The target is the flagellar secretion chaperone FliS from Actinomycetes: MMTNARAAYTEASVATASPARLLVMLYERLVLDVQRGLEAQQRGDFQETHRQLTHAQDIVMELQASLKADQFRGGYDLSALYGFLHRQLVMANIHKDASITDDCLALVTDLCETWRQAALESVSGPARTA

The starting binder is a nanobody of 119 residues: EVQLVESGGGLVQPGGSLRLSCAASGFTFIYSTTSWVRQAPGKGLEWVATIFPFTGDKDYVDSVKGRFTISRDNAKKSLYLQMNSLRAEDTAVYYCAKERLPLGDIVSRGQGTLVTVSS

The two are predicted to dock like this:
């Protein structure tokens, strides 16, 4: 069986919430940043676009930097995906290109849902996620 | 709707070759981790090979390393398995599968294509 990808984020430090929940919360904020950036681009508010997409870039950089890619199957591919996503968010902001932002939104939404489903499956044991 | 349709199976002698194809639709193929799994008669599912979408890295079960090659064509939304030096133990129904990114669980598979390796 493959190593759980969530374990690649949990060895770095102690957190006050469960590591799986912290990861999902970070992804949820990433989705929100990209969504808000897209909405701002569509109304021509490029200052707000910059604020949201730069914050999204910071999240992606943190996700990539925290990833222990060598500790699970597909870890290097996920690291490459983060690199791609970061480049796309930079390009979407610089070129004011809502089509790039929309593609990024689809990707981060899919990833966020994947992590939510993984978190739900991991609680099938004796306890609720608390 | 996710659809995966395998083809290319058949009867082949030991030492022979076959190329399996899988046509994919209903999901974003270029972001998806895709794999081949197989089920020998009376056995459970066995993972065979995976190709990762961003790095292009390929991973194989030990029993097929050096004999099988997984590949994909993003423009055609197709996954392939080139099977060389086939052995009787390779007899199985082969399924094309979509894995849950990044966790690797199988979330969808096709109907399968039968490969029979027999003298």
């Amino acid at each position: 069986m493959m190593t759980n990808a969530r374990a690649a984020y949990t060895e770095a430090s102690v957190a006050t919430a469960s590591p799986a929940r912290l990861l999902v919360m970070l992804y949820e904020r990433l989705v929100l940043d990209v969504q808000r950036g897209l909405e701002a681009q569509q109304r021509g508010d490029f200052q707000e676009t910059h604020r949201q997409l730069t914050h999204a870039q910071d999240i992606v950089m943190e996700l990539q930097a925290s990833l222990k890619a060598d500790q699970f199957r597909g870890g290097y591919d996920l690291s490459a995906l983060y690199g791609f996503l970061h480049r796309q968010l930079v390009m979407a902001n610089i070129h004011k290109d809502a089509s790039i932002t929309d593609d990024c939104l689809a990707l981060v939404t899919d990833l966020c849902e994947t992590w939510r489903q993984a978190a739900l499956e991991s609680v099938s044991g004796p306890a609720r996620t608390a | 709707e996710v659809q995966l349709v395998e083809s290319g199976g058949g009867l082949v002698q030991p030492g022979g070759s076959l190329r399996l194809s899988c046509a994919a639709s209903g999901f974003t193929f270029i972001y998806s981790t895709t794999s081949w799994v197989r089920q020998a008669p009376g056995k459970g599912l066995e993972w065979v090979a995976t190709i990762f979408p961003f790095t292009g890295d390929k991973d194989y079960v030990d029993s097929v390393k050096g004999r099988f090659t997984i590949s994909r064509d993003n423009a055609k939304k197709s996954l392939y398995l080139q099977m060389n030096s086939l052995r009787a133990e390779d007899t199985a129904v082969y399924y094309c599968a979509k894995e849950r990114l990044p966790l690797g669980d199988i979330v969808s598979r096709g109907q399968g294509t039968l490969v029979t390796v027999s003298s």

The site on FliS comprises a loop bearing R73 and G74, a helical stretch from Y76 to F84, another from D103 to E121, and a few residues near the N-terminus. In the starting design, the nanobody's CDR2 gathers around target D77, while binder T50, D59 and E99 make polar contacts with target R73. CDR3 reaches nonpolar target residues such as L78 and L111, and Y31 of CDR1 rests on target L107. Numbering runs sequentially along each chain and follows no antibody scheme. All structures and binding effects described here are computed, not measured.

The starting sequence serves as the first working design. Replacement E99F, in CDR3, is predicted to weaken binding greatly. The glutamate forms a salt bridge with target R73, whereas the phenylalanine variant cannot be placed reliably on FliS. Lost charge pairing and added bulk are both plausible causes.

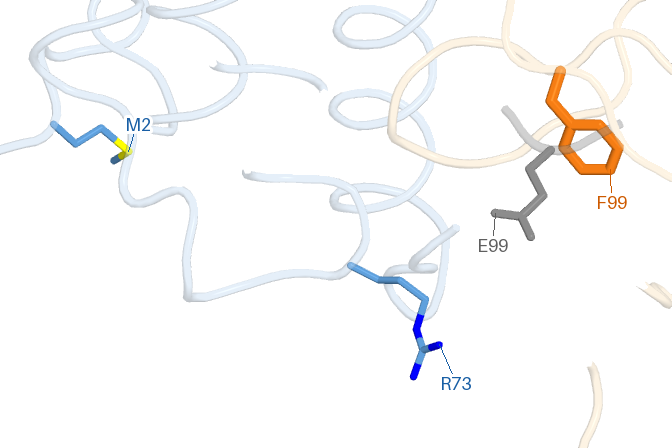
Replacement E99F near target M2 and R73, with the old side chain in gray, the new one in orange and target residues in blue. The close-ups each come from a single predicted structure, whose polar contacts are dashed; only those that persist from model to model count as bonds in the text.

At the next CDR3 position, R100T leaves predicted binding essentially unchanged. Arginine lies against target T114 and pairs with target E121; threonine keeps only the T114 contact. The salt bridge therefore appears dispensable in this setting, and the working design stays as it is.

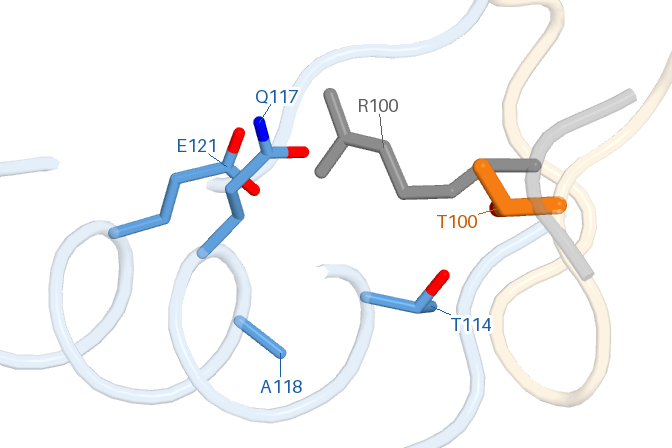
Replacement R100T with target T114, Q117, A118 and E121.

A design combining F52L in CDR2 with L101K in CDR3 underperforms badly in silico. F52 ordinarily covers target R73, G74 and D77, while L101 touches target L111 and makes a backbone hydrogen bond to target T114. No dependable model of the new complex emerges, so the cost of removing the ring cannot be separated from that of bringing a charge to a nonpolar surface.

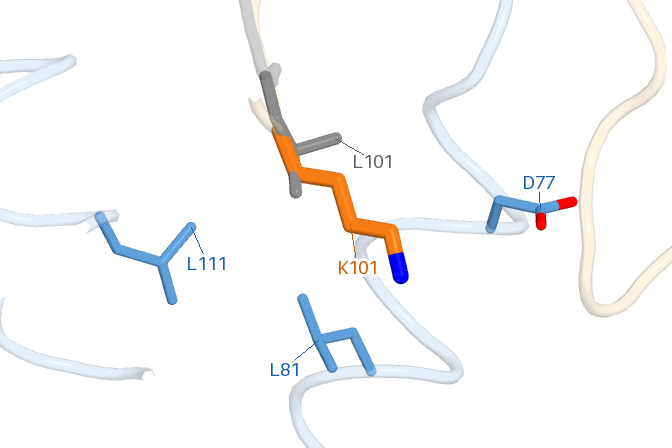
Replacement L101K with target D77, L81 and L111.

For P53K, in CDR2, the predicted effect is negative. Proline sits against target D77, which the lysine only grazes. Binder T55 also loses a hydrogen bond to D77, and binder T50 and P102 lose packing against target R73 and L78, respectively. New contacts, from binder F27 to target D103 and A106 and from binder K98 to target D110, do not compensate. The rigid proline may help hold CDR2 in register.

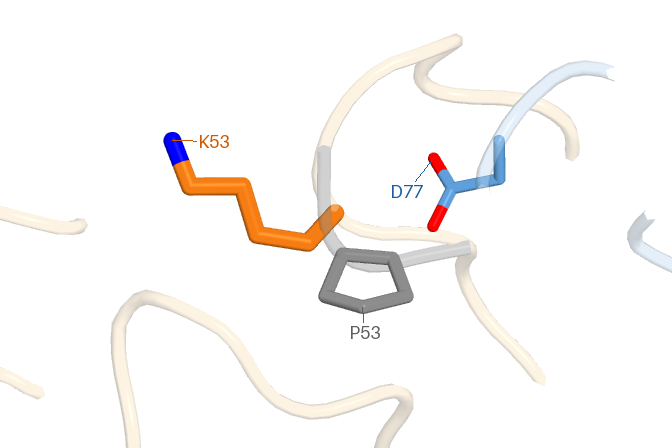
Replacement P53K beside target D77.

With P102V, in CDR3, the modelled interface improves. Valine touches the same target residues as proline, L78 and W115, but the neighboring binder L101 now reaches target L81. Releasing the proline's backbone constraint may let the loop settle more fully onto this hydrophobic patch. P102V enters the working design.

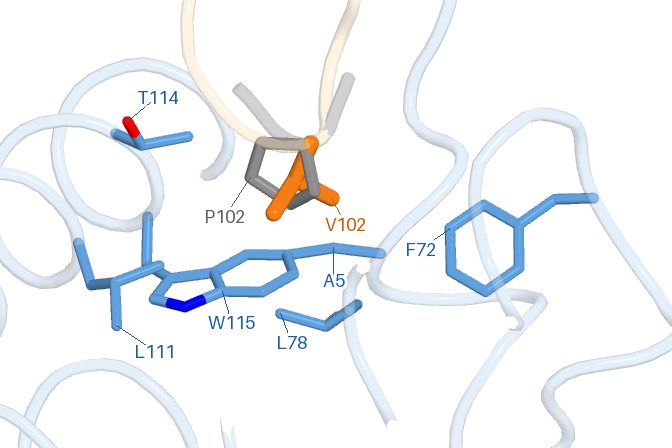
Replacement P102V among target residues including L78, L111 and W115.

Together, F52R in CDR2 and L101V in CDR3 are predicted to weaken binding severely. They remove the ring that lies over target R73, G74 and D77 and shorten the side chain spanning target L81 and L111, leaving the nanobody without a well-defined placement. An arginine close to target R73 could be repelled, although this design does not isolate either replacement.

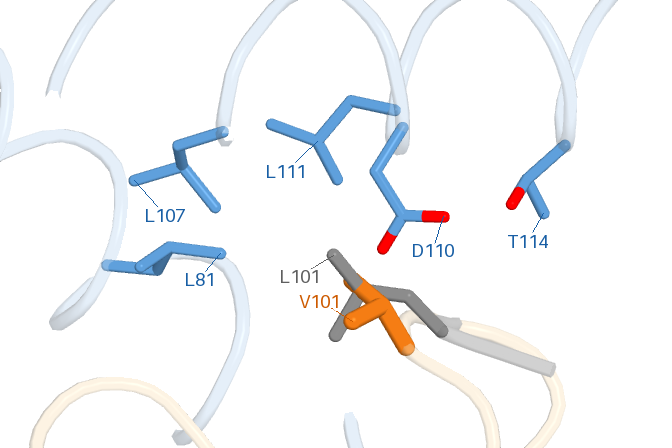
Replacement L101V with target L81, L107, D110, L111 and T114.

The CDR3 replacement R100L has a strongly negative predicted effect. Leucine trades the salt bridge to target E121 for contact with target T114. Nearby, binder V102 gains target F72, but binder L101 parts from target L81 and binder L103 from T114. Because threonine gives up the same salt bridge harmlessly in the starting background, disturbed loop packing is a likelier explanation than lost charge alone.

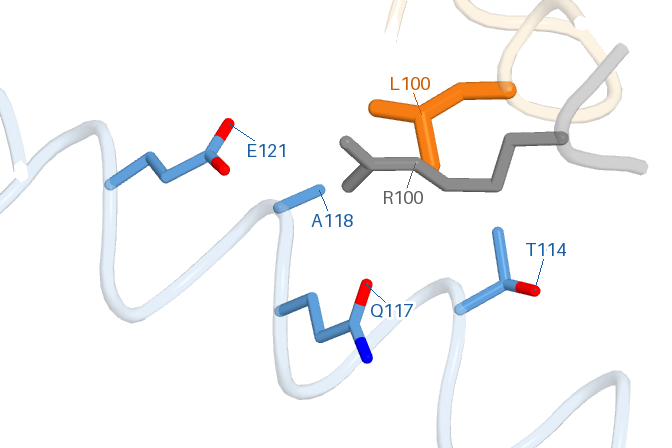
Replacement R100L with target T114, Q117, A118 and E121.

When G104D is made in CDR3, the modelled interface deteriorates. Glycine scarcely meets target R73, whereas aspartate lies against it and forms a salt bridge. These contacts do not explain the result. The loop may need glycine's flexibility, or an arginine already paired with binder E99 may offer little to another carboxylate.

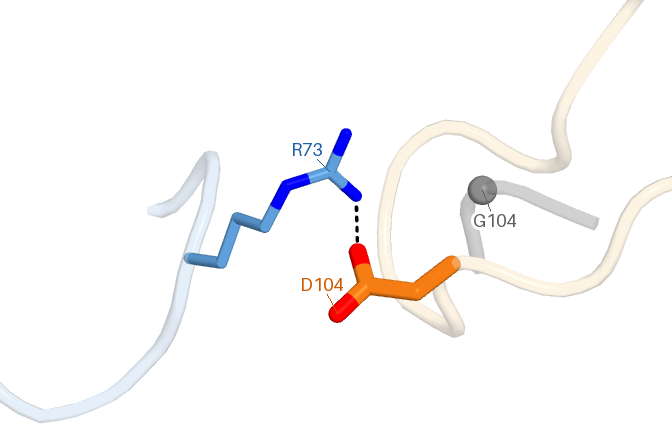
Replacement G104D beside target R73.

Pairing F54L in CDR2 with L103Y in CDR3 gives a design that underperforms by a wide margin in silico. In the working design, F54 spreads across target D77, A80, L81 and F84, and L103 meets target T114 and A118. The variant's position on FliS is too uncertain for its contacts to be read, and this comparison alone cannot apportion the loss.

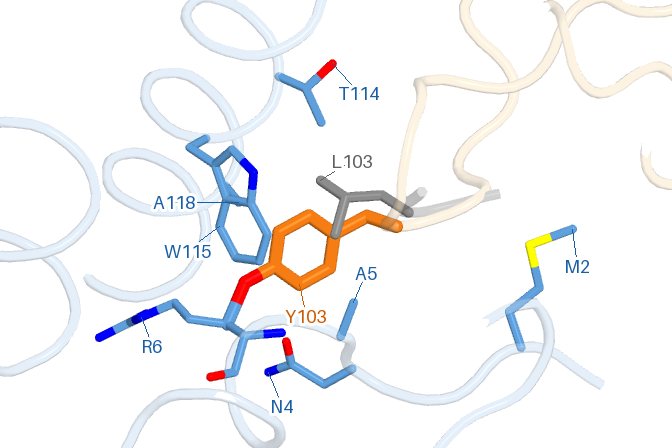
Replacement L103Y with target residues including A5, T114, W115 and A118.

In CDR1, Y31L is predicted to weaken binding. Tyrosine spans target F84 and L107, but leucine reaches only F84, and a contact gained between binder T55 and target Y76 does not make up the difference. The longer aromatic side chain seems better suited to bridging the two helical stretches.

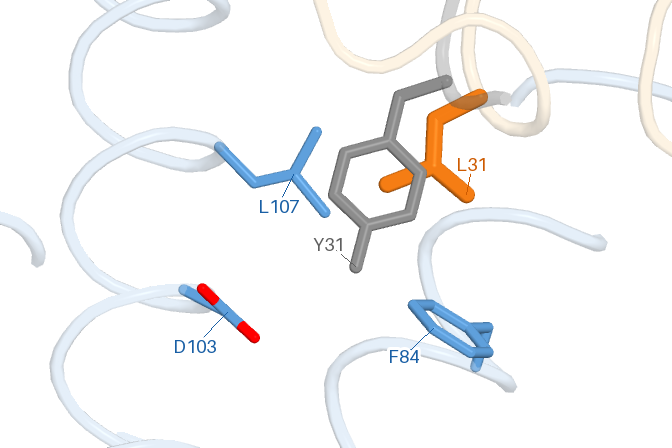
Replacement Y31L with target F84, D103 and L107.

The adjacent CDR3 replacements L101T and V102Y have a positive predicted effect. Threonine largely withdraws from the surface, giving up leucine's packing on target L81 and L111. Tyrosine keeps valine's contact with target L78, loses W115, and extends to G74, D77 and L81, hydrogen bonding to both the side chain and the backbone of D77. The contacts suggest that tyrosine supplies the gain, though the two changes are not separated here. Both pass into the working design.

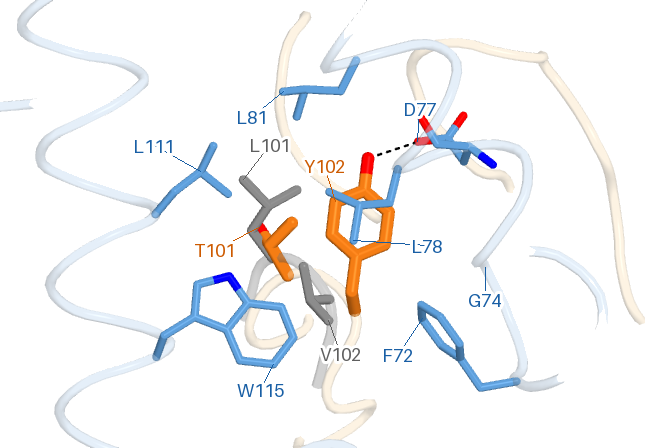
Replacements V102Y and L101T with target residues including G74, D77, L78, L81 and L111.

With Y102F at the same CDR3 site, the modelled interface deteriorates sharply. Phenylalanine finds the target leucines L78, L81 and L111, but the contacts with G74 and D77 disappear, hydrogen bonds included. Since the two side chains differ only by a hydroxyl, that group probably anchors the ring to D77. Hydrophobic bulk alone appears to be a poor substitute, and tyrosine is retained.

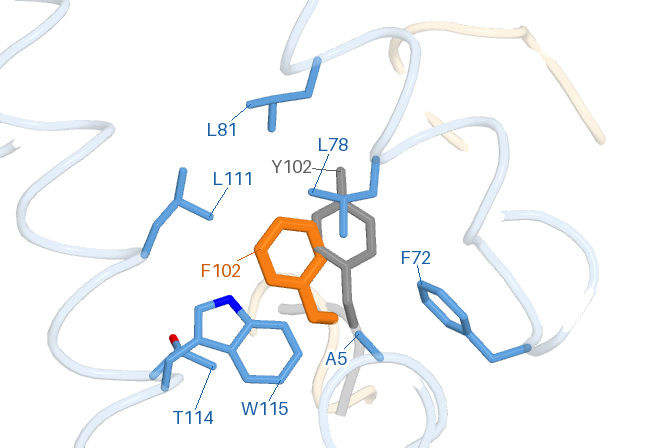
Replacement Y102F among target residues including L78, L81, L111 and W115.

The predicted effect of F54E, in CDR2, is large and negative. Glutamate preserves the backbone hydrogen bond to target D77 and still touches D77, A80 and L81, but it loses target F84; binder L103 also slips off target T114. A carboxylate is probably ill suited to a mostly nonpolar patch bordered by an aspartate, and it cannot reproduce the contact between aromatic rings.

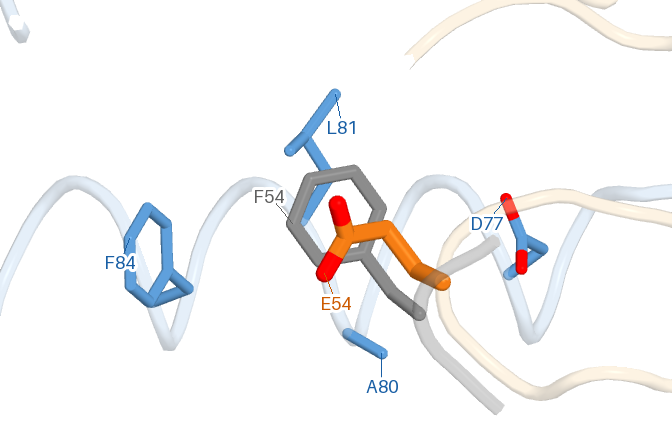
Replacement F54E with target D77, A80, L81 and F84.

Also in CDR2, F52H markedly underperforms the working design in silico. Histidine stays against target R73 and D77 but no longer covers G74, while binder T101 gains contact with target L111. Glycine leaves the target backbone exposed to a flat ring, and the smaller, more polar imidazole may fill that space less well. This result also suggests that losing F52 contributes to the earlier paired outcomes.

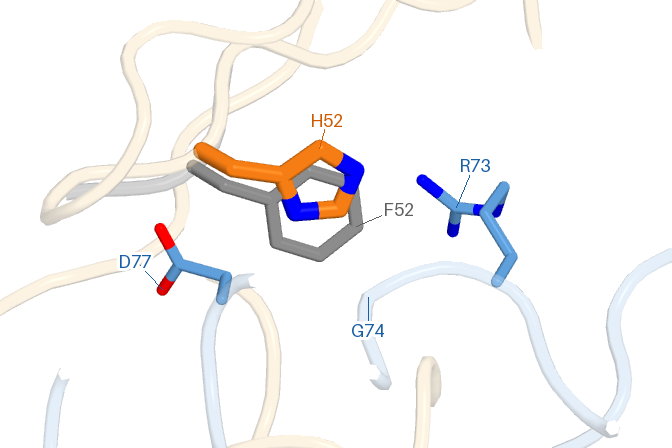
Replacement F52H with target R73, G74 and D77.

Shortening a CDR3 side chain through E99D is predicted to weaken binding. Aspartate keeps the negative charge but makes no lasting target contact, so the salt bridge to target R73 is lost, along with the packing of binder T50 on that arginine. Taken with E99F, this implies that the position needs both charge and reach.

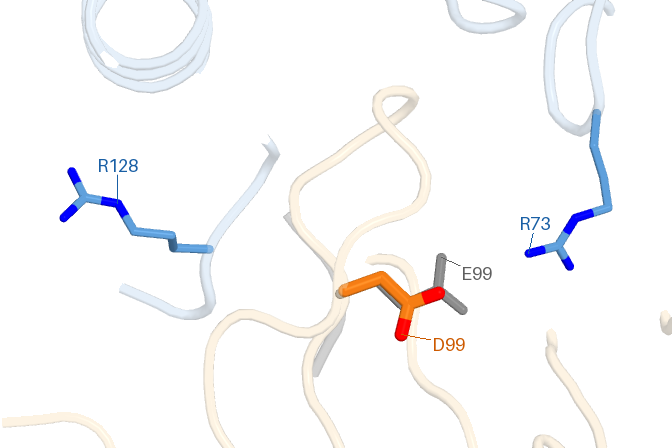
Replacement E99D with target R73 and R128.

Made alone, the CDR3 replacement L103Y is about neutral in silico. Tyrosine retains leucine's contacts with target T114 and A118, loses W115, and adds N4 and E121, the latter with a hydrogen bond. The additions bring no evident benefit, so leucine stays. This tolerance points to F54L as the likelier liability in the earlier pair, although the surrounding loop has since changed.

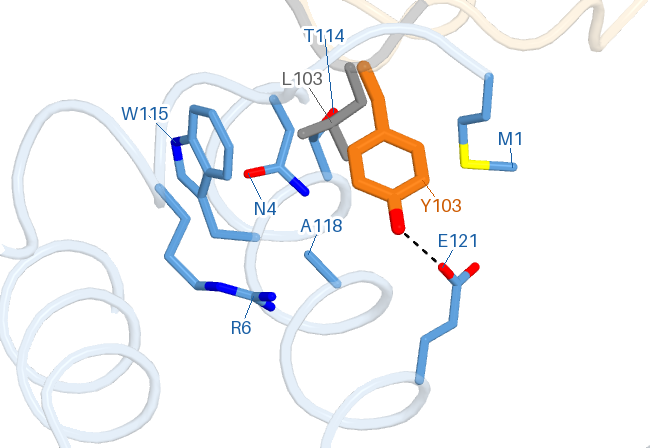
Replacement L103Y with target residues including N4, T114, A118 and E121.

The design carrying T101Q in CDR3 outperforms the working design in silico. Threonine only brushes target L111 and T114, whereas glutamine settles against L111. Its longer side chain probably restores some packing through its methylene groups while leaving the amide free to meet water. T101Q is carried forward.

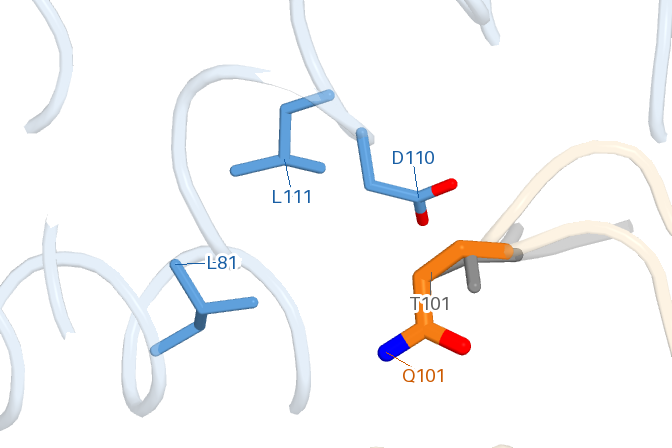
Replacement T101Q with target L81, D110 and L111.

Adding a hydroxyl in CDR2 through F54Y has a negative predicted effect. Tyrosine reproduces phenylalanine's contacts with target D77, A80, L81 and F84, so the local contacts offer no explanation. Elsewhere, binder L103 gains target A118 and binder Y31 loses target L107. The hydroxyl may be costly to bury, or it may displace neighboring side chains.

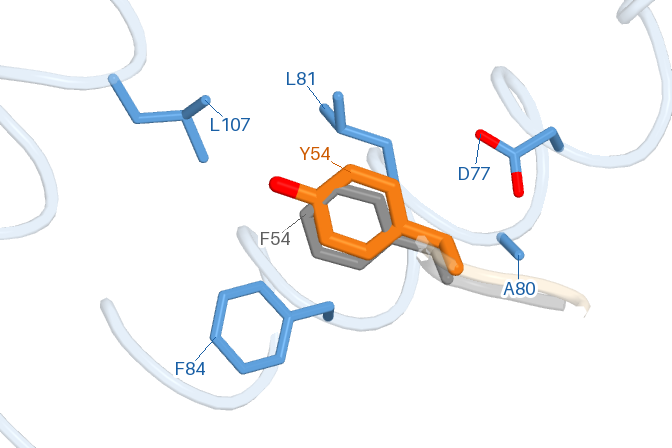
Replacement F54Y with target D77, A80, L81, F84 and L107.

The best design of the series differs from the start by L101Q and P102Y. Its interface is modelled with confidence, and it far outperforms the starting design in silico.

Its sequence is: EVQLVESGGGLVQPGGSLRLSCAASGFTFIYSTTSWVRQAPGKGLEWVATIFPFTGDKDYVDSVKGRFTISRDNAKKSLYLQMNSLRAEDTAVYYCAKERQYLGDIVSRGQGTLVTVSS

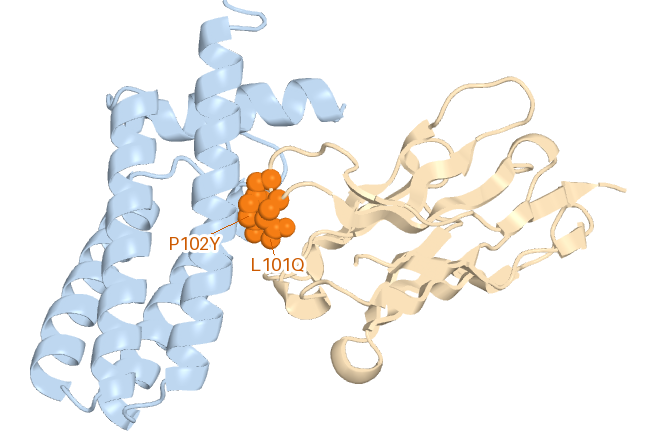
The whole final complex, with FliS in pale blue, the nanobody in pale orange and the side chains that differ from the start as orange spheres.

The predictions favor a binder that engages target R73 and D77 while covering the hydrophobic surface beside them. In CDR3, this means glutamate at position 99, long enough to pair with R73, and tyrosine at 102, whose ring lies on target L78, L81 and L111 while its hydroxyl meets D77. Beside that tyrosine, glutamine at 101 reaches L111 better than threonine does. In CDR2, the models prefer phenylalanine at 52, over the target loop, and at 54, against target L81 and F84, with proline between them and binder T55 hydrogen bonding to D77. Tyrosine at 31 extends the covered surface to target L107.

Binder positions 100 and 103 allow some latitude, accepting threonine and tyrosine respectively, although leucine at 100 fares very poorly. The predictions argue against smaller or more polar side chains at 52 and 54, lysine at 53, leucine at 31, a shorter acid or an aromatic ring at 99, and a ring without its hydroxyl at 102. They also favor keeping glycine at 104, where an aspartate adds a salt bridge yet is expected to weaken binding.